The target is a DUF6879 domain-containing protein from Actinomycetes.

Target sequence (its residues carry no prefix below): MEPISEEQRDSYFTAYRREALHLETRDIYSTDIERSRFQTWLRGEALDPTAEAEWWRPWFEMMAVNRAAGKTLRRLRVVSEPVTKYIYFEWLDAFNLVQSGEDVRWLPRRRASRLLLPGNDFWMFDSEILTFTHFDGDGHVLDHELTTDPAIVRQCEAAFEAAWDVATPHHEYEPPQA

Starting antibody Fv, with H: for heavy and L: for light, each chain numbered sequentially: VH: EVQLVESGGGLIQPGGSLRLSCVVSGFTFSSPPLSWIRQAPGKGLEWVSVIVGDDGKYYADSVKGRFTISRDSSQNTLYLQMNSLRAEDTAVYYCARFYYIKAAWGQGTLVTVSS VL: DIQMTQSPSPLSASVGDRVTITCQASQDVFSKLNWYQQKPGKAPKLLIHDASSLQAGVPSRFSGSGSGTDFTFTISSLQPEDIATYYCQQDLFNFATFGGGTKVEIK

Predicted structure:
Amino acid sequence: MEPISEEQRDSYFTAYRREALHLETRDIYSTDIERSRFQTWLRGEALDPTAEAEWWRPWFEMMAVNRAAGKTLRRLRVVSEPVTKYIYFEWLDAFNLVQSGEDVRWLPRRRASRLLLPGNDFWMFDSEILTFTHFDGDGHVLDHELTTDPAIVRQCEAAFEAAWDVATPHHEYEPPQA
Amino acid sequence: EVQLVESGGGLIQPGGSLRLSCVVSGFTFSSPPLSWIRQAPGKGLEWVSVIVGDDGKYYADSVKGRFTISRDSSQNTLYLQMNSLRAEDTAVYYCARFYYIKAAWGQGTLVTVSS
Amino acid sequence: DIQMTQSPSPLSASVGDRVTITCQASQDVFSKLNWYQQKPGKAPKLLIHDASSLQAGVPSRFSGSGSGTDFTFTISSLQPEDIATYYCQQDLFNFATFGGGTKVEIK
Repeated sequence: MEPISEEQRDSYFTAYRREALHLETRDIYSTDIERSRFQTWLRGEALDPTAEAEWWRPWFEMMAVNRAAGKTLRRLRVVSEPVTKYIYFEWLDAFNLVQSGEDVRWLPRRRASRLLLPGNDFWMFDSEILTFTHFDGDGHVLDHELTTDPAIVRQCEAAFEAAWDVATPHHEYEPPQA
Repeated sequence: EVQLVESGGGLIQPGGSLRLSCVVSGFTFSSPPLSWIRQAPGKGLEWVSVIVGDDGKYYADSVKGRFTISRDSSQNTLYLQMNSLRAEDTAVYYCARFYYIKAAWGQGTLVTVSS
Repeated sequence: DIQMTQSPSPLSASVGDRVTITCQASQDVFSKLNWYQQKPGKAPKLLIHDASSLQAGVPSRFSGSGSGTDFTFTISSLQPEDIATYYCQQDLFNFATFGGGTKVEIK
């Protein structure tokens, strides 16, 4: 496996030709305590539509280009239920991911016992390029690695597809809160 | 088939309060984005507010601080609490769903703010 | 907020005429632009979503085109039942903004 920078990993979000797959398996990712969007929501305050548009526009611009080129993106979220406040906020955000053109599905971890999933979150591009993200225990990103080894790529793709087939589409999923 | 039914409209004096309700039925998804849209007599459509899930709330500047959107997912009911009402809030209020399964609109409920 | 500017308003045309309505967004809305028909006393009805996609059951004389900031709605041959007000609406980022409307009348 080869170490790669976050910038190098992110370059694949526009460079892939056919399909991107994203597996997310954590209940915790790093949260900027001063990040106004999550903190505003956490305090029960209304979010500002103008600020939300500025937050989302870069992702929508990229996805518009990808969709025009016929490219697809599937995102699978494996979560523990009842969900944390952070995962619930991510579920609210995923309505915009779907609007941008992603296909988003949710898999409760209790339904994953018979699946063989990779230990780390990944992006896969064109069934060829596989990048893993490593996190510390608090959900901070540590680093990324890349492989094109066909055996590892095939194993991770098969795992993704098996989980995908039993996961719930975003519009049908209602995350239970504690 | 999705149906949306608004209620709670009526005549109110300036400075008063009203709560609108919208009962949603016939959809297979929980907690979809739901919106309030209003139309003053003889005027165009104006977006008022949206709720995403139970807690993702957005408001137009013209109503921010005076109106509160909420939802009871167990009863599939959307609410709009309207406080400090003004004459310019006079309108037919629609609940609507734009997201995902194509638009569905209620028939509207009339709010008249007049002395 | 994203502002939507719609023209003309109002519009008078004869049965059989080609009617064109334009809508301009103050910011790029990609293809997230919808067209509604509203008849007097009725709730709005969605005709076209995502700029050019015709809703099921909507007659093929209705069409839409455009992306980014400039959008066009066309009725290829105006019929008497098409008397209505037409609105463009963007729905980017889970909130909506409407154009001012175009009232179409038959002379």

Everything said here about structure or binding, rankings included, comes from computation; none of it has been measured.

### Candidate 1: H:D54Y + H:G56V + L:F93Y

This candidate ranks level with the starting design, so the running best stays as it is. In the CDR-H2 loop, H:Asp54 makes a backbone H-bond to the target's Tyr88, while H:Tyr54 makes an H-bond to the target's Glu174 instead. H:Gly56 only grazes the target's Trp41 and Leu92, and so does H:Val56. In CDR-L3, L:Phe93 packs against the target's Ala53, Trp56, Arg57 and Phe60 and makes a backbone H-bond to Gln99. L:Tyr93 keeps most of that packing but loses Arg57 and the H-bond. The likely reading is that gains and losses roughly cancel, though the three changes can't be separated.

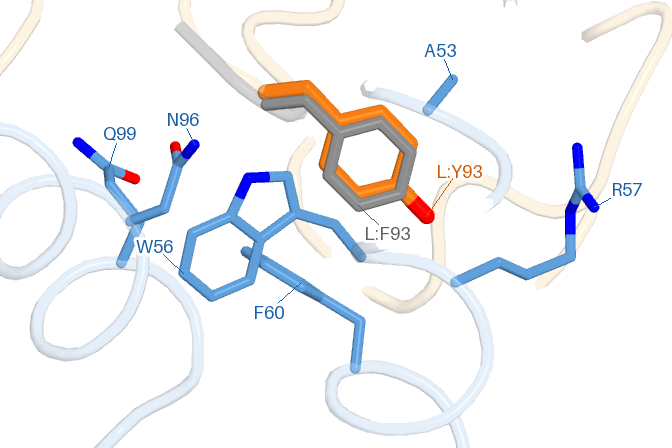
Close-up of L:F93Y, old side chain gray, new one orange, and target residues Ala53, Trp56, Arg57, Phe60, Asn96 and Gln99 blue. Here and below, any dashes link polar atoms that lie close in one sampled model; only those that persist from model to model count as bonds in the text.

### Candidate 2: H:D54T + L:D91Q

Here the ranking falls far below the running best, and neither change is kept. H:Asp54 (CDR-H2) and L:Asp91 (CDR-L3) each hold the target through a backbone H-bond, to Tyr88 and Gln99 respectively. With Thr and Gln in place, the model gives no trustworthy arrangement of the complex, so there are no new contacts to read. Since the original H-bonds come from the backbone, losing the Asp side chains doesn't by itself explain so large a drop, and the pair leaves open which change matters more.

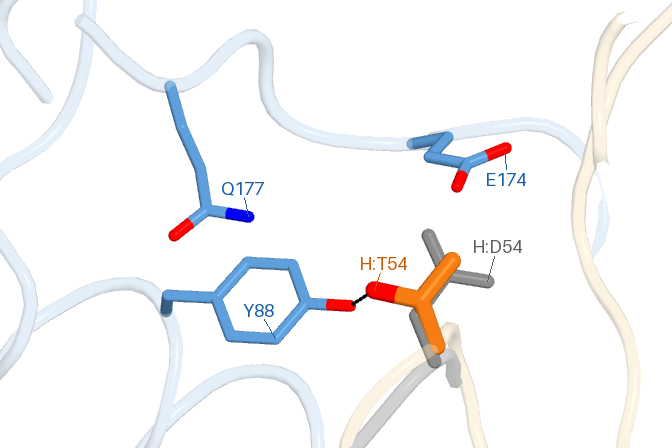
Close-up of H:D54T with target residues Tyr88, Glu174 and Gln177.

### Candidate 3: H:G53Y

A single change in CDR-H2, and it ranks far lower; the running best is still the starting design. H:Gly53 has no side chain and lies lightly against the target's Tyr88, Trp91 and Leu92. The model can't place the complex reliably once Tyr is there. Size is the probable problem: a large ring is being added where the loop already sits close to bulky target residues.

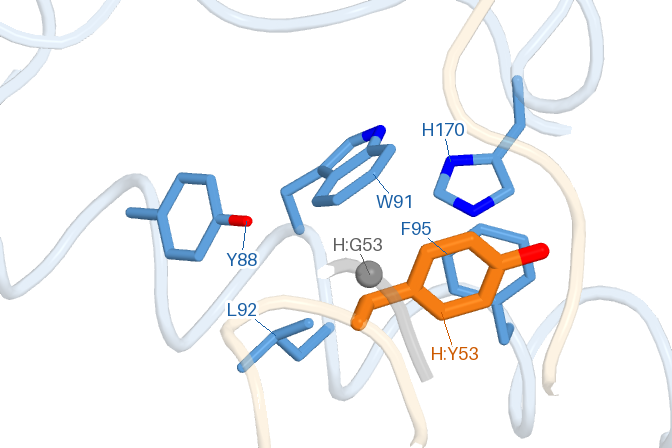
Close-up of H:G53Y, laid onto the earlier design's placement, with target residues Tyr88, Trp91, Leu92, Phe95 and His170.

### Candidate 4: H:D54S

This one ranks higher and becomes the running best, so H:Ser54 is carried forward. H:Asp54 contributes only its backbone H-bond to the target's Tyr88. H:Ser54 keeps that bond and adds a second from its side chain, again to Tyr88. The neighbouring H:Asp55 gives up its packing on Tyr88, apparently a minor cost. A small, uncharged hydroxyl seems to suit the spot beside this Tyr better than a carboxylate does.

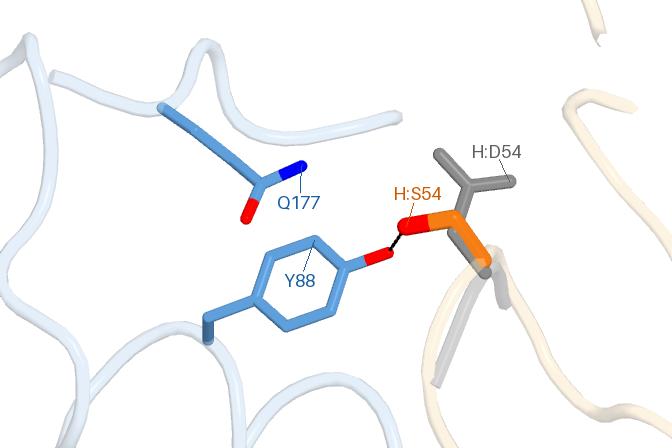
Close-up of H:D54S with target residues Tyr88 and Gln177.

### Candidate 5: L:F30Y

The ranking is far lower, and L:Phe30 stays. This CDR-L1 residue packs on the target's Phe60, Glu61 and Ala64, along a helix. L:Tyr30 packs on the same three residues, so the contacts don't account for the size of the fall. The only chemical difference is one hydroxyl, and a plausible inference is that this polar group is poorly accommodated there.

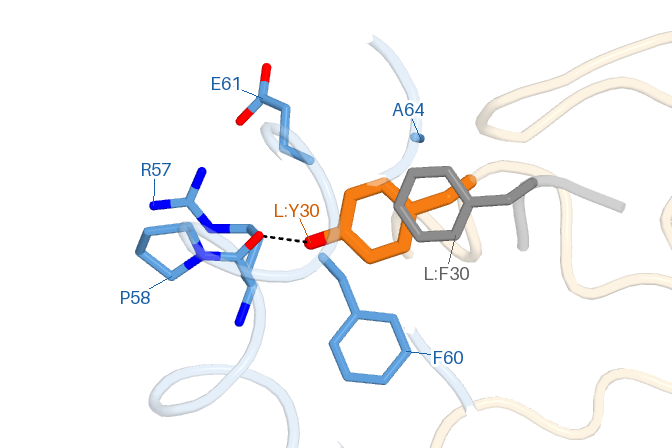
Close-up of L:F30Y with target residues Arg57, Pro58, Phe60, Glu61 and Ala64.

### Candidate 6: L:F30M

Same position, now without a ring or a hydroxyl: the candidate ranks lower, by a plain rather than a large margin, and is not kept. L:Met30 still packs on the target's Phe60 and Glu61 but loses Ala64. Elsewhere, H:Ser54 loses its side-chain H-bond to Tyr88, H:Asp55 packs on Tyr88 again, and L:Asp28 ends up near Glu61, a like charge. A flexible, non-aromatic side chain probably covers this patch less well than a rigid ring.

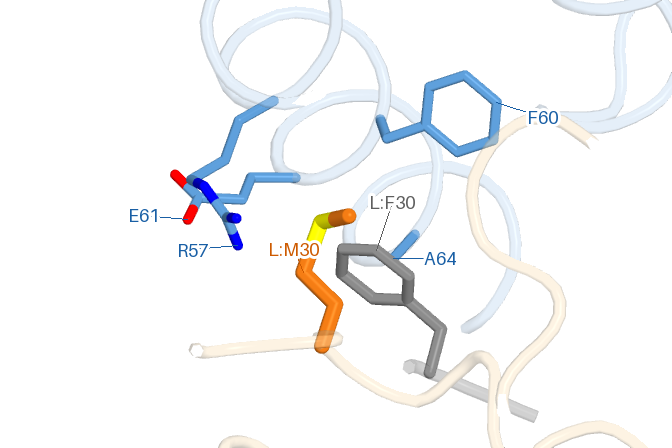
Close-up of L:F30M with target residues Arg57, Phe60, Glu61 and Ala64.

### Candidate 7: H:Y58D

This change ranks far lower, and H:Tyr58 remains. In the running best, this CDR-H2 residue lays its ring on the target's Leu47 and Pro49. With Asp, the model finds no dependable arrangement. The likely reason is simple: a short, charged side chain can't replace an aromatic ring against Leu and Pro.

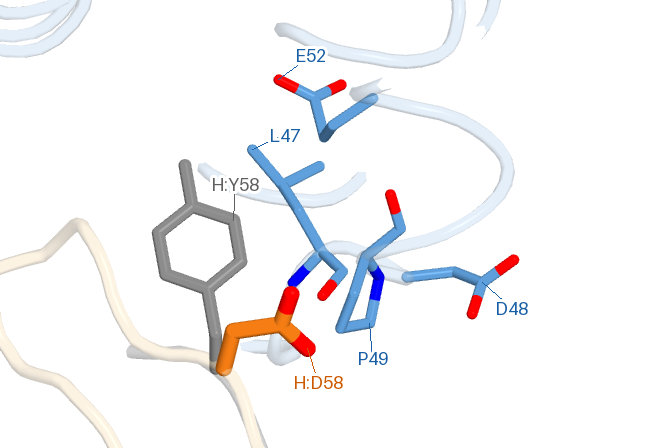
Close-up of H:Y58D, laid onto the earlier design's placement, with target residues Leu47, Asp48, Pro49 and Glu52.

### Candidate 8: L:D91E + L:L92P + L:F93Y

Three neighbouring CDR-L3 changes together rank far lower, and none is carried forward. In the running best, L:Asp91 makes a backbone H-bond to the target's Gln99, L:Leu92 packs on Phe60, and L:Phe93 packs on Ala53, Trp56, Arg57 and Phe60. In the candidate, the binder sits differently on the target. L:Glu91 and L:Pro92 have no lasting contact, while L:Tyr93 makes H-bonds to Arg37, Asp93 and Asn96 and packs on Leu47, Phe89, Leu92 and Asp93. Proline restricts the backbone, which may disturb this loop, but the trio doesn't isolate that effect.

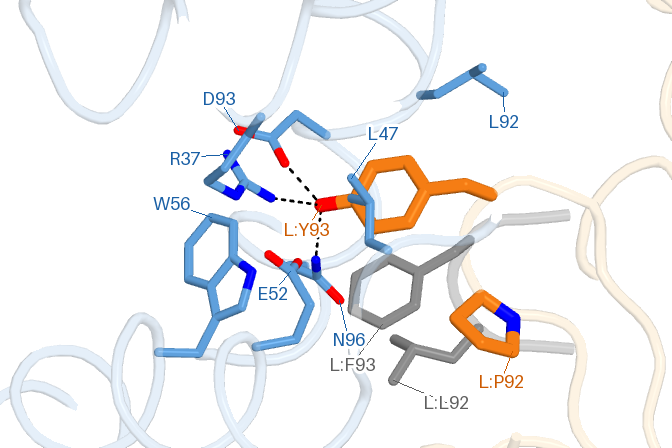
Close-up of L:F93Y and L:L92P, with the old binder laid onto the new placement and target residues Arg37, Leu47, Glu52, Trp56, Leu92, Asp93 and Asn96.

### Candidate 9: H:P32G + H:Y100N + L:F93I

This combination ranks lower, and the running best is unchanged. H:Pro32 (CDR-H1) only brushes the target's Phe95, as does H:Gly32. H:Tyr100 (CDR-H3) packs on His171, whereas H:Asn100 makes just a light contact with Gln99. L:Ile93 still packs on Ala53 and Trp56 and picks up Glu52 and Asn96, but loses Arg57 and Phe60. H:Ser31 gains packing on Trp91. The loss of two aromatic side chains is a reasonable suspect, with no way to divide the blame.

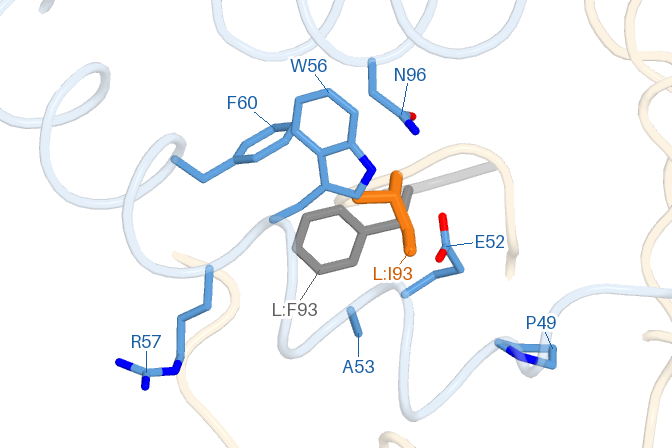
Close-up of L:F93I with target residues Pro49, Glu52, Ala53, Trp56, Arg57, Phe60 and Asn96.

### Candidate 10: L:F30Y + L:K32Q + L:L92R

The trio ranks far lower and is dropped. L:Phe30 packs on the target's Phe60, Glu61 and Ala64; L:Lys32 (CDR-L1) uses its side chain for an H-bond to the backbone of Gln99; L:Leu92 packs on Phe60. None of the replacements can be placed with confidence. L:F30Y alone already ranks far lower against this same running best, so it may be enough to explain the result. The other two changes can't be judged from this candidate.

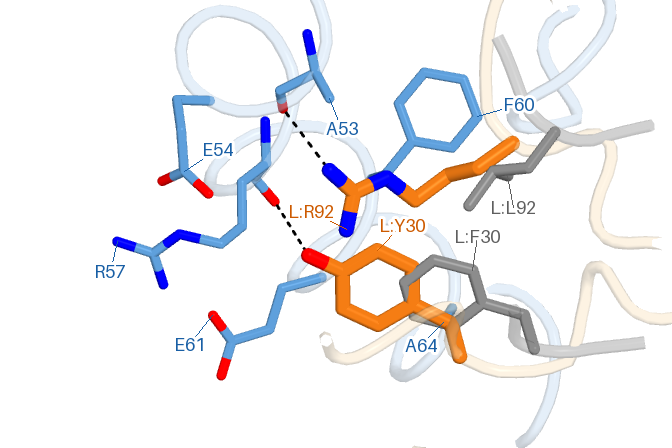
Close-up of L:F30Y and L:L92R with target residues Ala53, Glu54, Arg57, Phe60, Glu61 and Ala64.

### Candidate 11: L:F95I

On its own, this CDR-L3 change ranks lower, and L:Phe95 stays. The Phe packs on the target's Pro49; the Ile keeps no lasting contact. On the heavy chain, H:Ser54 trades its side-chain H-bond to Tyr88 for one to Glu174, and H:Asp55 loses both its backbone H-bond to Trp41 and its packing there. Ile is smaller and lacks the ring, which probably leaves Pro49 poorly covered.

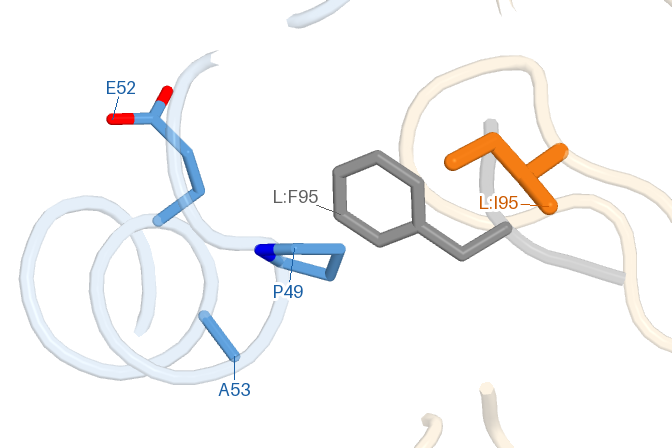
Close-up of L:F95I with target residues Pro49, Glu52 and Ala53.

### Candidate 12: H:V52Y

This CDR-H2 change ranks far lower and is not kept. H:Val52 packs on the target's Leu92 and Phe95. H:Tyr52 packs on Trp41, Tyr88 and Leu92, but with the whole binder in a different position. The new contacts therefore aren't additions to the old interface. Tyr is much larger than Val, and the original arrangement probably has no room for it.

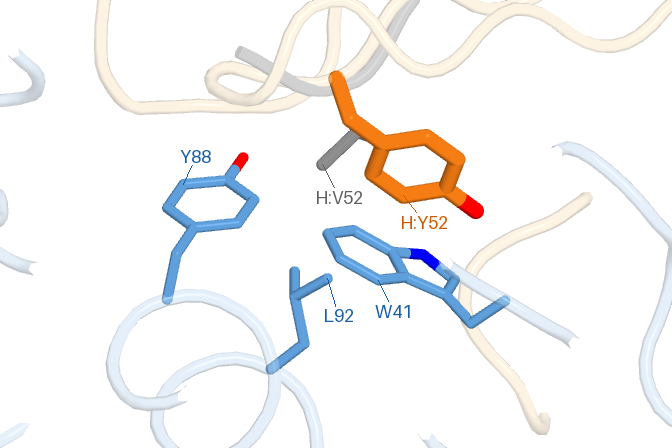
Close-up of H:V52Y, with the old binder laid onto the new placement and target residues Trp41, Tyr88 and Leu92.

### Candidate 13: L:N94S

The ranking is about even, so the running best keeps L:Asn94. This CDR-L3 residue touches the target's Phe95 and Asn96 only lightly, and L:Ser94 touches Asn96 just as lightly. Swapping one small polar side chain for another presumably changes little where so little contact is at stake.

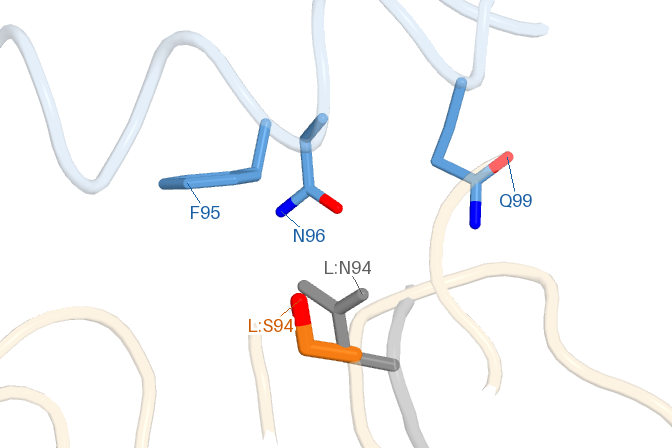
Close-up of L:N94S with target residues Phe95, Asn96 and Gln99.

### Candidate 14: H:V52P + H:S54T + L:F93V

All three changes together rank far lower, and none is kept. They replace H:Val52, which packs on the target's Leu92 and Phe95; H:Ser54, with its backbone and side-chain H-bonds to Tyr88; and L:Phe93, which packs on Ala53, Trp56, Arg57 and Phe60. The model yields no reliable placement for the new side chains. Val is smaller than Phe and has no ring, so lost packing at L:93 may contribute, but the changes can't be told apart.

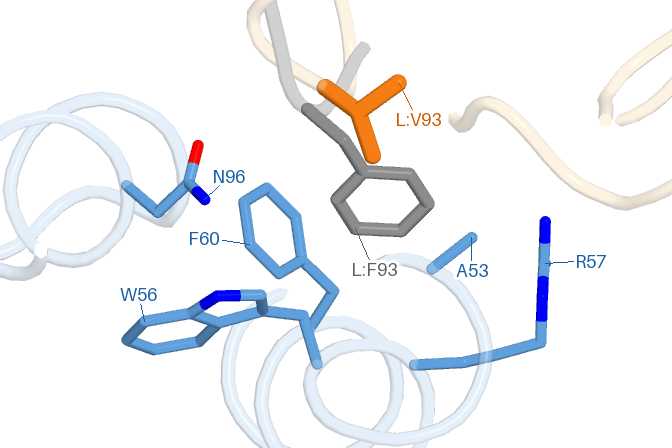
Close-up of L:F93V, laid onto the earlier design's placement, with target residues Ala53, Trp56, Arg57, Phe60 and Asn96.

### Candidate 15: H:S31L + H:G56L

This pair ranks far higher and becomes the running best, with both changes carried forward. H:Ser31 (CDR-H1) makes an H-bond to the target's Glu174; H:Leu31 gives that up and packs on the same residue. H:Gly56 (CDR-H2) only grazes Trp41 and Leu92, while H:Leu56 packs on Trp41, Leu47 and Leu92. Nearby, H:Tyr58 gains an H-bond to Glu52, and H:Asp55 now reaches Trp41 with a side-chain H-bond rather than a backbone one. The added greasy surface against Trp and Leu is the likeliest source of the predicted gain, though the two Leu changes aren't tested apart.

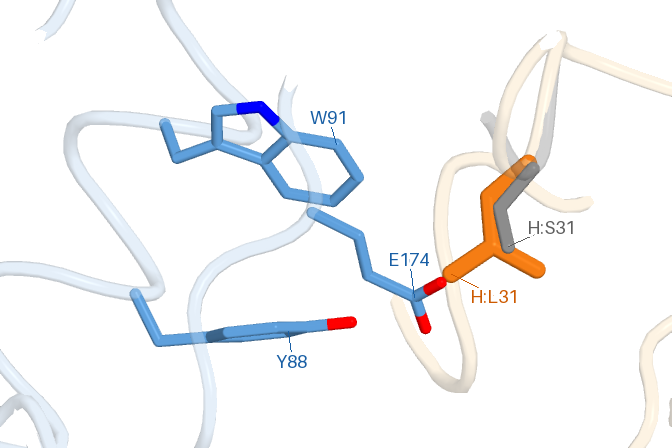
Close-up of H:S31L with target residues Tyr88, Trp91 and Glu174.

### Candidate 16: H:D55S + L:S31D + L:N94F

This trio ranks higher, replaces the running best, and has all its changes kept. H:Ser55 preserves the H-bond to the target's Trp41 and the packing on it that H:Asp55 provides. In CDR-L1, L:Ser31 has no steady contact, whereas L:Asp31 forms a salt bridge with Arg67. L:Asn94 has an H-bond to Asn96; L:Phe94 instead packs on Phe95 and Asn96. H:Phe29 gains packing on His171, while H:Ser54 loses both H-bonds to Tyr88. The new pairing of opposite charges is a sensible partial explanation, but no single change can claim the result.

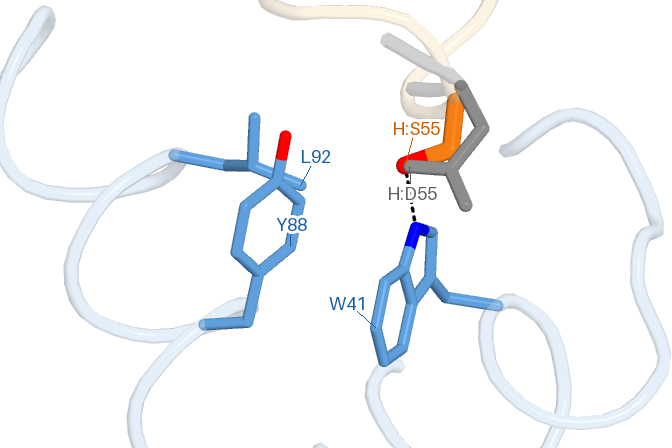
Close-up of H:D55S with target residues Trp41, Tyr88 and Leu92.

### The final design

The last running best is the overall best, and it ranks far higher than the starting design. It carries H:S31L + H:D54S + H:D55S + H:G56L + L:S31D + L:N94F.

Final design: VH: EVQLVESGGGLIQPGGSLRLSCVVSGFTFSLPPLSWIRQAPGKGLEWVSVIVGSSLKYYADSVKGRFTISRDSSQNTLYLQMNSLRAEDTAVYYCARFYYIKAAWGQGTLVTVSS VL: DIQMTQSPSPLSASVGDRVTITCQASQDVFDKLNWYQQKPGKAPKLLIHDASSLQAGVPSRFSGSGSGTDFTFTISSLQPEDIATYYCQQDLFFFATFGGGTKVEIK

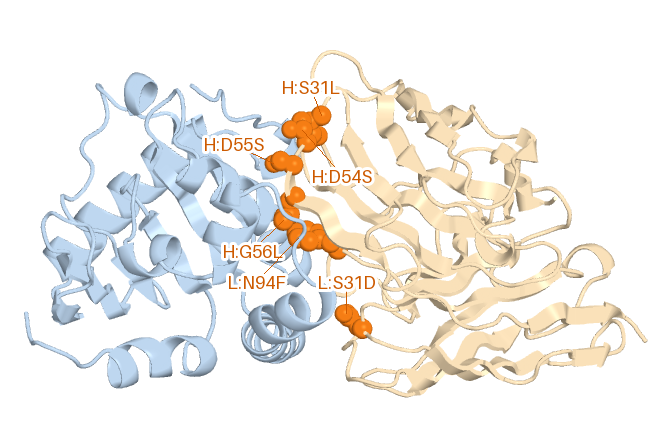
The whole final complex, target pale blue and binder pale orange, with the side chains that differ from the start shown as orange spheres.

### What this target wants from a binder

The predictions favor an aromatic light-chain surface against the target's helices. L:Phe30 is the clearest case: both Tyr and Met rank lower there. L:Phe95 should also stay aromatic, to cover Pro49. At L:93, Phe is the safe choice; Tyr appears in one level combination, while Ile and Val appear only in combinations that rank lower. L:94 tolerates Ser, and Phe is part of a successful trio.

On the heavy chain, H:Tyr58 needs its ring against Leu47 and Pro49. H:Val52 should stay modest in size, and H:53 should stay Gly. Leu at H:31 and H:56 is favored as a pair, giving packing on Glu174 and around Trp41. Small, polar Ser suits H:54, even though its H-bonds to Tyr88 are absent from the final model. Ser is also acceptable at H:55, within its trio. H:Tyr100, which packs on His171, is best kept, although its loss is tested only in company.

For charge, an acidic side chain at L:31 can pair with Arg67. What the predictions advise against is bulk at H:52 or H:53, a charge in place of the H:58 ring, a hydroxyl on the L:30 ring and, more tentatively, several simultaneous changes across L:91 to L:93.